How does a small helical protein grip a surface where aromatic rings and a methionine lie among charged loops and exposed backbone? That is the problem posed by this site on a lipocalin from Rhipicephalus ticks. Covering greasy side chains is generally favorable, but polar groups stripped of water need new partners.

The target sequence is MYSAASVLVFGLFSCLQERSEGETLRRSTSAEVYDLKKFIEKNKKVWTYQSSDEGKWECKLDHLLNMRDNYASINRSYVMNKTVSSFVVKGRLVSSREHLNETYNRMILYYPSDDFYGYEDVLFENDKNTCAVIKVVVNYDYDYNDVSMPPATTTTWGYSKYTTWYEIRIPDAFLEQPVYDCNQRLKELANTTEPRVVSRGTNCRDYYKTTQISSTKEY

The starting binder, our initial working design, is MLDVEAMSEEELKETDKVLKAKVYKMIHTSEGNSEEGNKELQELVELVNQIVARLDEFEREREERQ

The predicted pose of the binder on its target:
């Protein structure tokens, strides 16, 4: 009697709650998930404007060389001591949650051996698509490589042997524009100091365009 | 002094992991912040690039055999 009536009443309430939760979940999911694959493919050349890591590099440039079947090859360049150093990064674009079909928010970093060593997540992209906040998680200790790491579902990856930091990335076309949205979001995600500004507009481009001009061939 | 041209494909893959992990650590931590650290980093990056170029040759050879 009471259990049957209680079940019916709770059933109706649960149905209304489920409907309300469904709409809330849909809106929340749409608002919180960004597509890193699309960001990389659309822009081809992407600068890191700010970073919370402890390095002294500057003018980091990612240049997409190839994207095939969610596998990316990226020429990643840094300026250190006024010298450009470049190497290829290989990444696999995945969804970090199984139900996010066709939204690739994570890039798994792997070696030519196919062992994984880290990942990069887009956590925010502003409405104008002029900047993005990226979480970077990398394991520097090859002796502790766990090739069985599940790339899409592991949330403990950054807790023991991995280093985590955050970056603001800006497409080449927008490098000189303000990034207030992404800067505000980065400060909320980083629980410590102000991130370093690591790319300053035309100075950074000069390292990649004018190095041969400094050779003084006009004499 | 590594002779990249004399190394087996498996040796190149293992060496790539070791060197690339060190490169990432030197770039993104304070370990690479000295002038000596930066010079070592540049040498490691060049070596990694030679290794990767050689690994790409192995892959092209496999594709030609297919």

Every structure and outcome here comes from computation, and none has been measured. Substitutions are always in the binder, and the residues they touch are the target's.

Q: Binder Lys17 forms a salt bridge with target Asp115, while Lys20, Lys25 and Asn38 rest against Tyr111, Tyr140 and Met80, respectively. What follows from K17E, K20E, K25E and N38R?

A: The variant ranks far lower, and the model cannot place it reliably. Glu17 may be repelled by Asp115, though the other charge changes could also contribute.

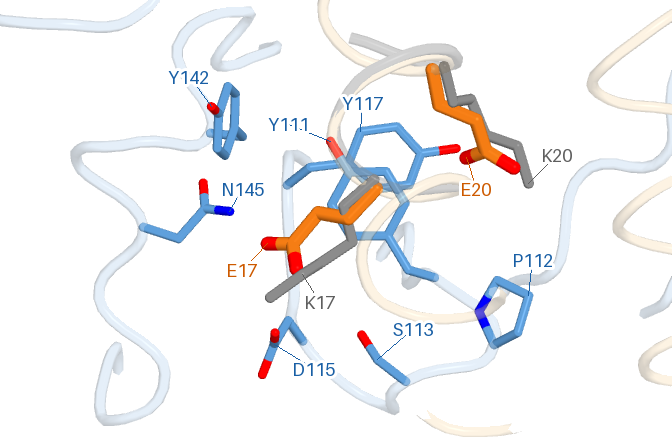
K17E and K20E laid onto the earlier pose near target Tyr111 and Asp115, with old side chains gray, new ones orange and target residues blue. These views use one predicted model apiece and draw its polar contacts as dashes; the text counts only contacts that most of the models share.

Q: Binder Tyr24 lies against target Phe87, Tyr117 and Tyr140, and His28 hydrogen-bonds to Asp53, Trp57 and Tyr78. Asn33 bonds to loop backbone, and Leu55 touches Pro112. How do Y24A, H28R, N33D and L55Q fare?

A: Predicted binding is much weaker. The binder shifts, with Ala24 retaining only Tyr140 and Arg28 only Trp165. Lost aromatic packing and histidine hydrogen bonds are plausible causes.

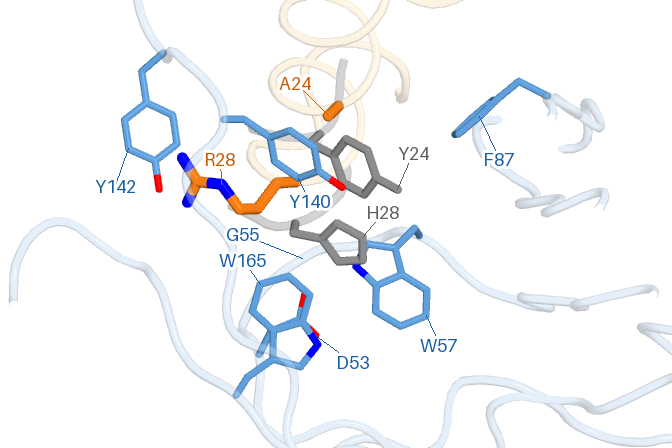
H28R and Y24A beside target Asp53, Trp57, Phe87, Tyr140 and Trp165.

Q: In the first helix, Val18 meets target Tyr142, and Ala21 grazes the nearby tyrosines. What about V18H with A21E?

A: This variant ranks lower. Both new residues reach target Tyr144, Glu21 through a hydrogen bond, but that apparently fails to repay the packing lost at Tyr142 and between binder Asn38 and Met80.

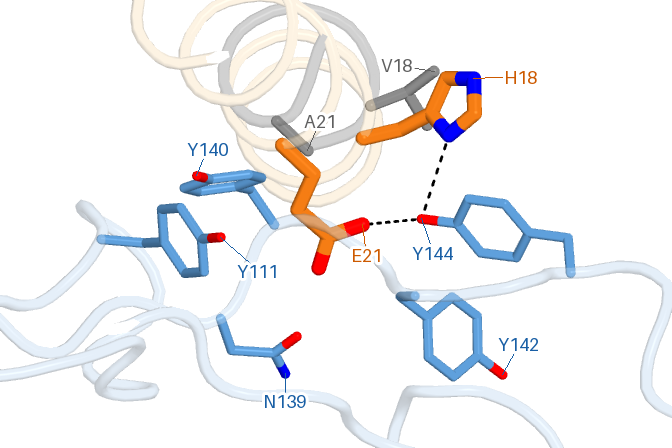
A21E and V18H near target Tyr140, Tyr142 and Tyr144.

Q: In the second helix, Gln42 touches target Thr83, and Asn49 hydrogen-bonds to the backbone of Ser86. What do Q42M and N49D do?

A: By the model, the variant is far less likely to bind, and no dependable pose emerges. One possible reason is that a charged aspartate cannot donate a hydrogen bond as asparagine can.

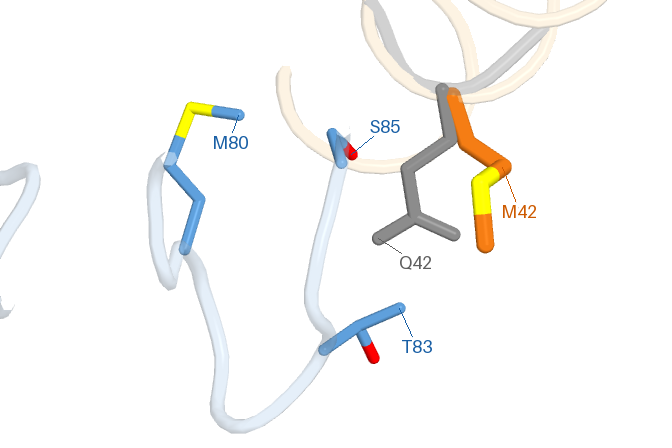
Q42M laid onto the earlier pose, with target Met80, Thr83 and Ser85.

Q: Binder Lys13 contacts target Ser113 and Thr29 contacts Tyr140, while Glu14 and Ala21 only skim the surface. How do K13Q, E14W, A21R and T29S compare?

A: The ranking is about the same, so the working design stays. Trp14 reaches target Met149 and Pro150, and Arg21 hydrogen-bonds to Tyr111. Contacts fade at binder positions 29, 33 and 38, perhaps cancelling those gains.

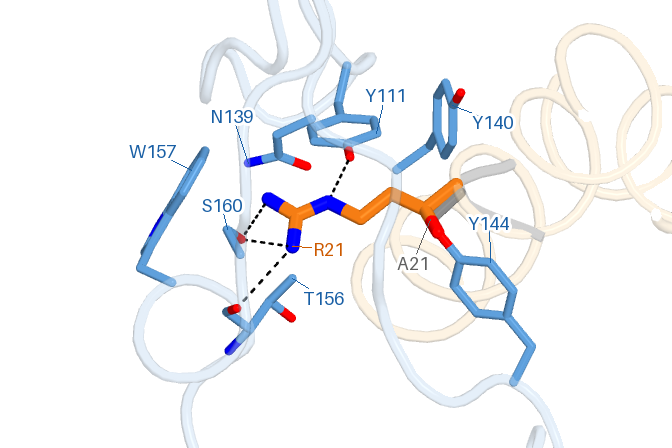
A21R near target Tyr111, Tyr140, Tyr144 and Trp157, with the old binder laid onto the new pose.

Q: Binder Ala21 brushes target Tyr140, Asn33 bonds to the backbone of Glu54 and Lys56, and Leu41 and Leu55 touch Met80 and Pro112. What happens with A21G, N33S, L41M and L55N?

A: They are predicted to destabilize the complex greatly. Ser33 loses the backbone bonds, although Met41 and Asn55 keep their partners. Glycine may also loosen the first helix, so the cause remains uncertain.

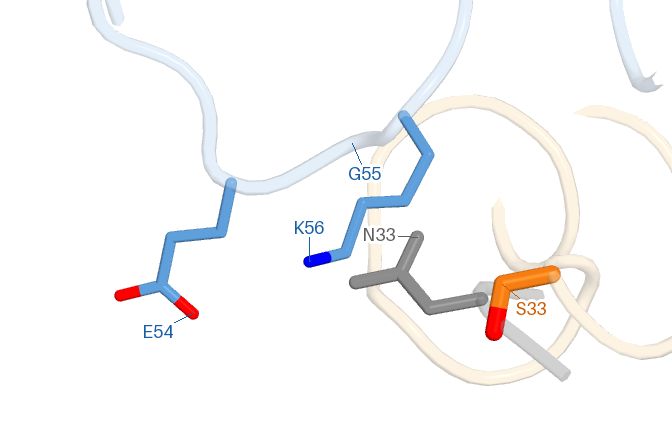
N33S beside target Glu54, Gly55 and Lys56.

Q: Binder Asp16 sits against target Pro112, and Val52 has no lasting contact. What is the effect of D16H and V52Q?

A: Predicted binding is stronger, and this becomes the working design. His16 still meets Pro112, Gln52 grazes Lys90 and Pro112, and binder Lys20 gains contact with Phe87 and a hydrogen bond to the Val88 backbone. A ring may suit the proline better than a carboxylate does, but neither substitution is tested alone.

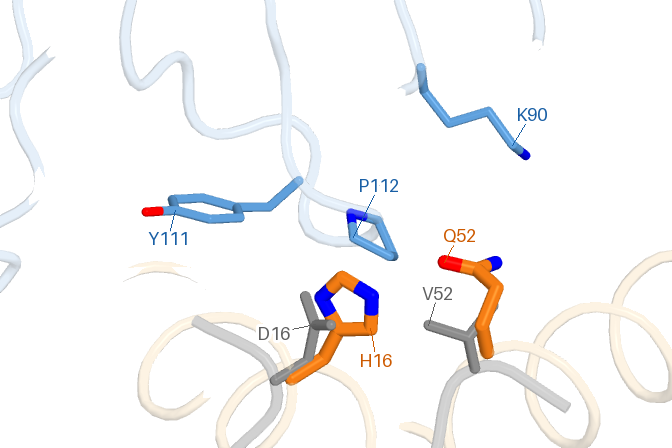
D16H and V52Q near target Lys90, Tyr111 and Pro112.

Q: Binder His28 hydrogen-bonds to target Asp53, Trp57 and Tyr78, and Asn49 to the Ser86 backbone. What comes of the nonpolar substitutions H28M and N49V?

A: The result is a poorer predicted binder. It adopts a different pose, with Met28 against target Tyr71 and Tyr110, suggesting that the lost hydrogen bonds help set the binder's position.

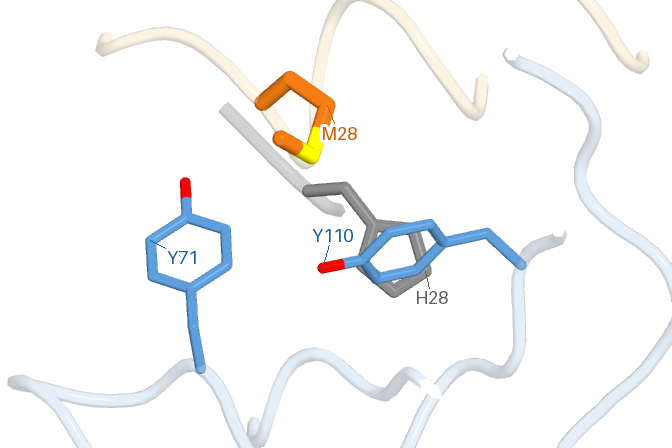
H28M near target Tyr71 and Tyr110, with the old binder laid onto the new pose.

Q: Binder Val45 covers target Ser85 and Phe87, a helical turn from Asn49 and its backbone bond. How do V45E and N49L fare?

A: The variant ranks far lower and has no trustworthy placement. It probably suffers from putting charge beside Phe87, losing the hydrogen bond, or both.

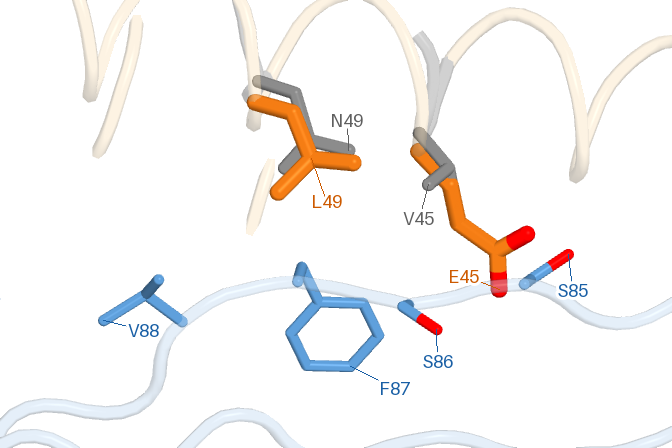
V45E and N49L laid onto the earlier pose, with target Ser85, Ser86, Phe87 and Val88.

Q: With His16 against target Pro112 and Val45 against Ser85 and Phe87, what do H16V and V45Q bring?

A: They bring much weaker predicted binding. The pose shifts, Val16 loses steady contact, and Gln45 only skims the strand. Even an uncharged polar group may fit poorly at 45, though the loss at 16 could matter too.

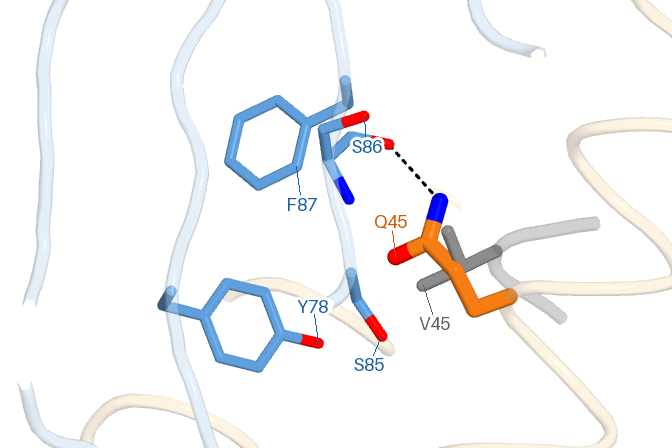
V45Q near target Tyr78, Ser85, Ser86 and Phe87.

Q: Binder Lys20 touches target Phe87 and Tyr111 and bonds to the Val88 backbone. Asn38 meets Met80 and Asn81, while Met26 and Ser30 make only glancing contact. What about K20L, M26L, S30T and N38F?

A: This variant ranks higher and becomes the working design. Leu20 nestles among Phe87, Tyr111 and Tyr117, and Phe38 extends to Thr83. Binder Tyr24 switches its hydrogen bond from Tyr117 to Arg76. Better nonpolar coverage is a likely explanation, though the credit belongs to the set.

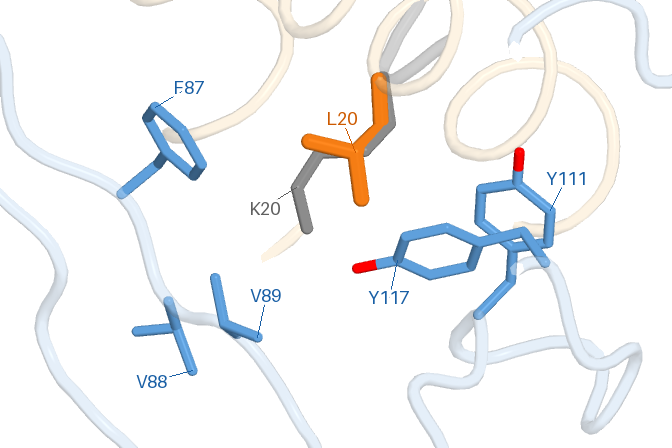
K20L among target Phe87, Tyr111 and Tyr117.

Q: Leu20 now occupies that aromatic patch, and Leu55 rests on target Pro112. What follows from L20N and L55F?

A: The model finds this variant less likely to bind. Phe55 keeps Pro112, but Asn20 retains only Tyr111, probably being too short and polar to cover the rings.

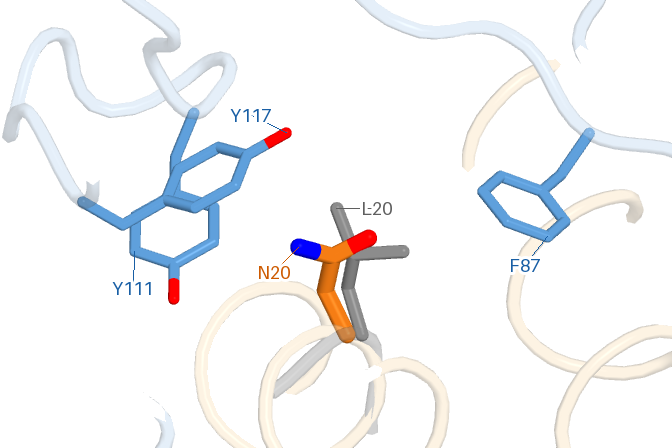
L20N beside target Phe87, Tyr111 and Tyr117.

Q: Binder Lys13 touches target Pro112 and Ser113, Tyr24 and Thr29 share Tyr140, and His28 bonds to Asp53 and Tyr78. How do K13P, Y24K, H28R and T29A compare?

A: Predicted binding is far weaker, with no reliable pose to inspect. Proline could disrupt the helix, and the long charged side chains may fit badly where rings sit in the working design.

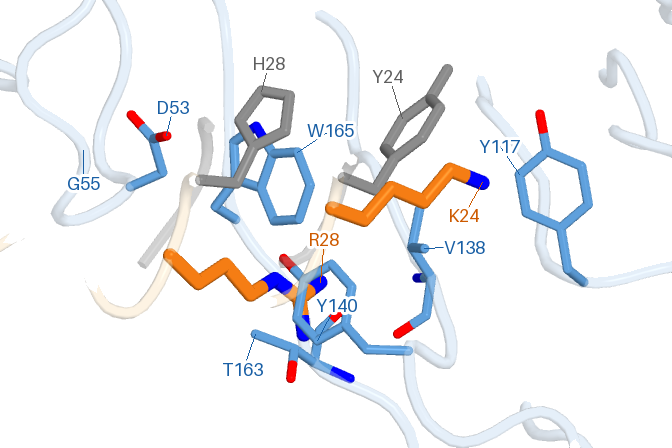
H28R and Y24K laid onto the earlier pose, with target Asp53, Tyr117, Tyr140 and Trp165.

Q: Binder Tyr24 bonds to target Arg76 amid aromatic neighbors, and Phe38 spans Met80, Asn81 and Thr83. What happens with Y24L and F38V?

A: Predicted binding is essentially unchanged, and the working design stays. Leu24 still touches Phe87, Tyr117 and Tyr140, and Val38 keeps Met80. Packing at 24 seems to matter more than the hydroxyl, and a ring at 38 appears optional.

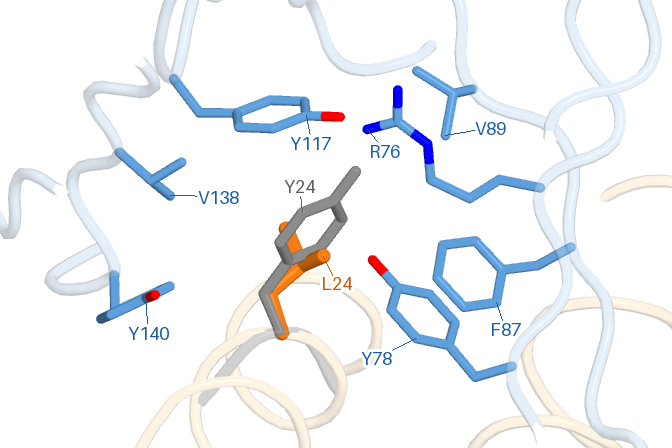
Y24L near target Arg76, Phe87, Tyr117 and Tyr140.

Q: Binder Leu20 covers the aromatic patch, Asn33 bonds to target loop backbone, Phe38 lies over Met80, and Gln42 grazes Thr83. What do L20F, N33G, F38Y and Q42E do?

A: The variant ranks about level and is not carried forward. Phe20 keeps the same partners, Tyr38 stays on Met80, and Glu42 hydrogen-bonds to Thr83. Gly33 gives up the backbone bonds, which may be dispensable or compensated here.

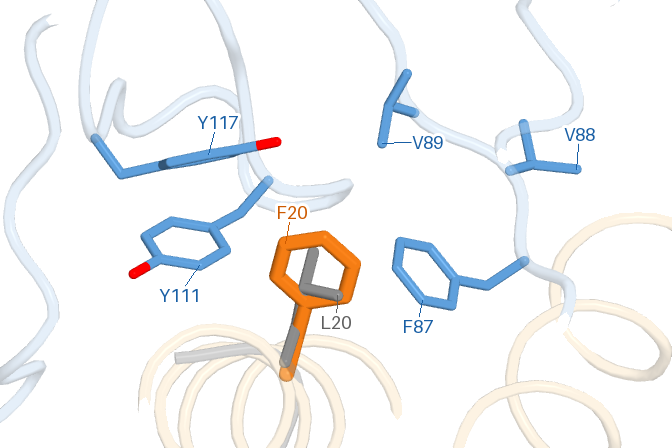
L20F among target Phe87, Tyr111 and Tyr117.

Q: Binder Lys13 meets target Pro112 and Ser113, and Val45 meets Ser85 and Phe87. What is the effect of K13V and V45R?

A: They make a much poorer predicted binder. Val13 loses Pro112, and Arg45 loses Phe87. As with glutamate and glutamine, a long polar side chain at 45 seems a poor match for this strand.

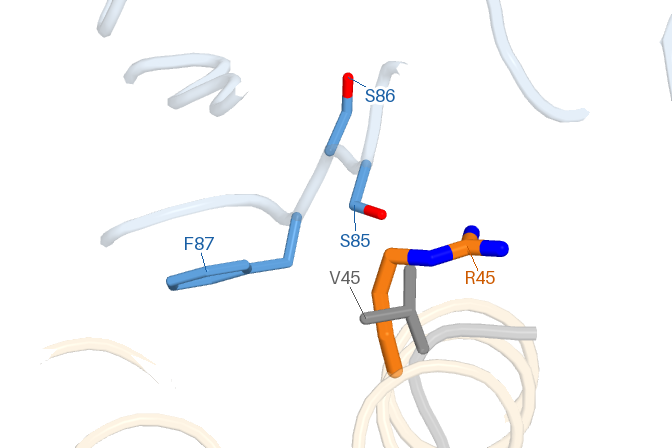
V45R beside target Ser85, Ser86 and Phe87.

The best design overall carries D16H, K20L, M26L, S30T, N38F and V52Q. It ranks higher than the start, and its interface is predicted with confidence.

Its sequence is MLDVEAMSEEELKETHKVLLAKVYKLIHTTEGNSEEGFKELQELVELVNQIQARLDEFEREREERQ

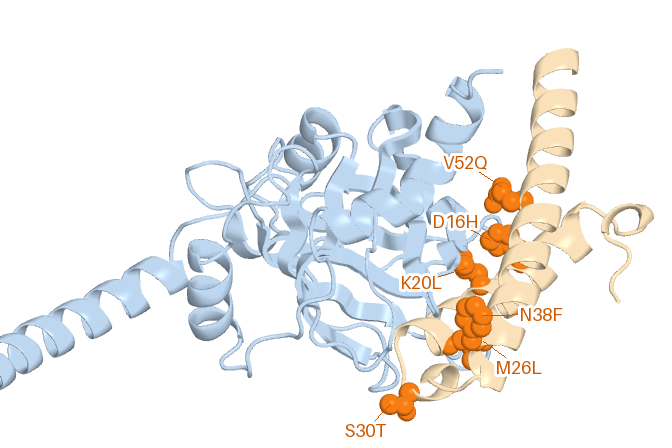
The final complex, with the target pale blue, the binder pale orange and side chains that differ from the start as orange spheres.

The predictions favor a binder that covers target Phe87, Tyr111, Tyr117 and Tyr140 with hydrophobic side chains: leucine or phenylalanine at binder position 20, tyrosine or leucine at 24, and a compact valine at 45. Around that core, they favor His28 for hydrogen bonds to target Asp53 and Tyr78, Asn49 for the Ser86 backbone, Lys17 opposite Asp115, and His16 against Pro112. Position 38, over target Met80, accepts phenylalanine, tyrosine or valine.

They disfavor long polar or charged residues at 45, small side chains at 20 or 24, acidic replacements for the first helix's lysines, and removal of His28 or Asn49. Because every variant combines substitutions, each of these preferences is an inference from the overall pattern.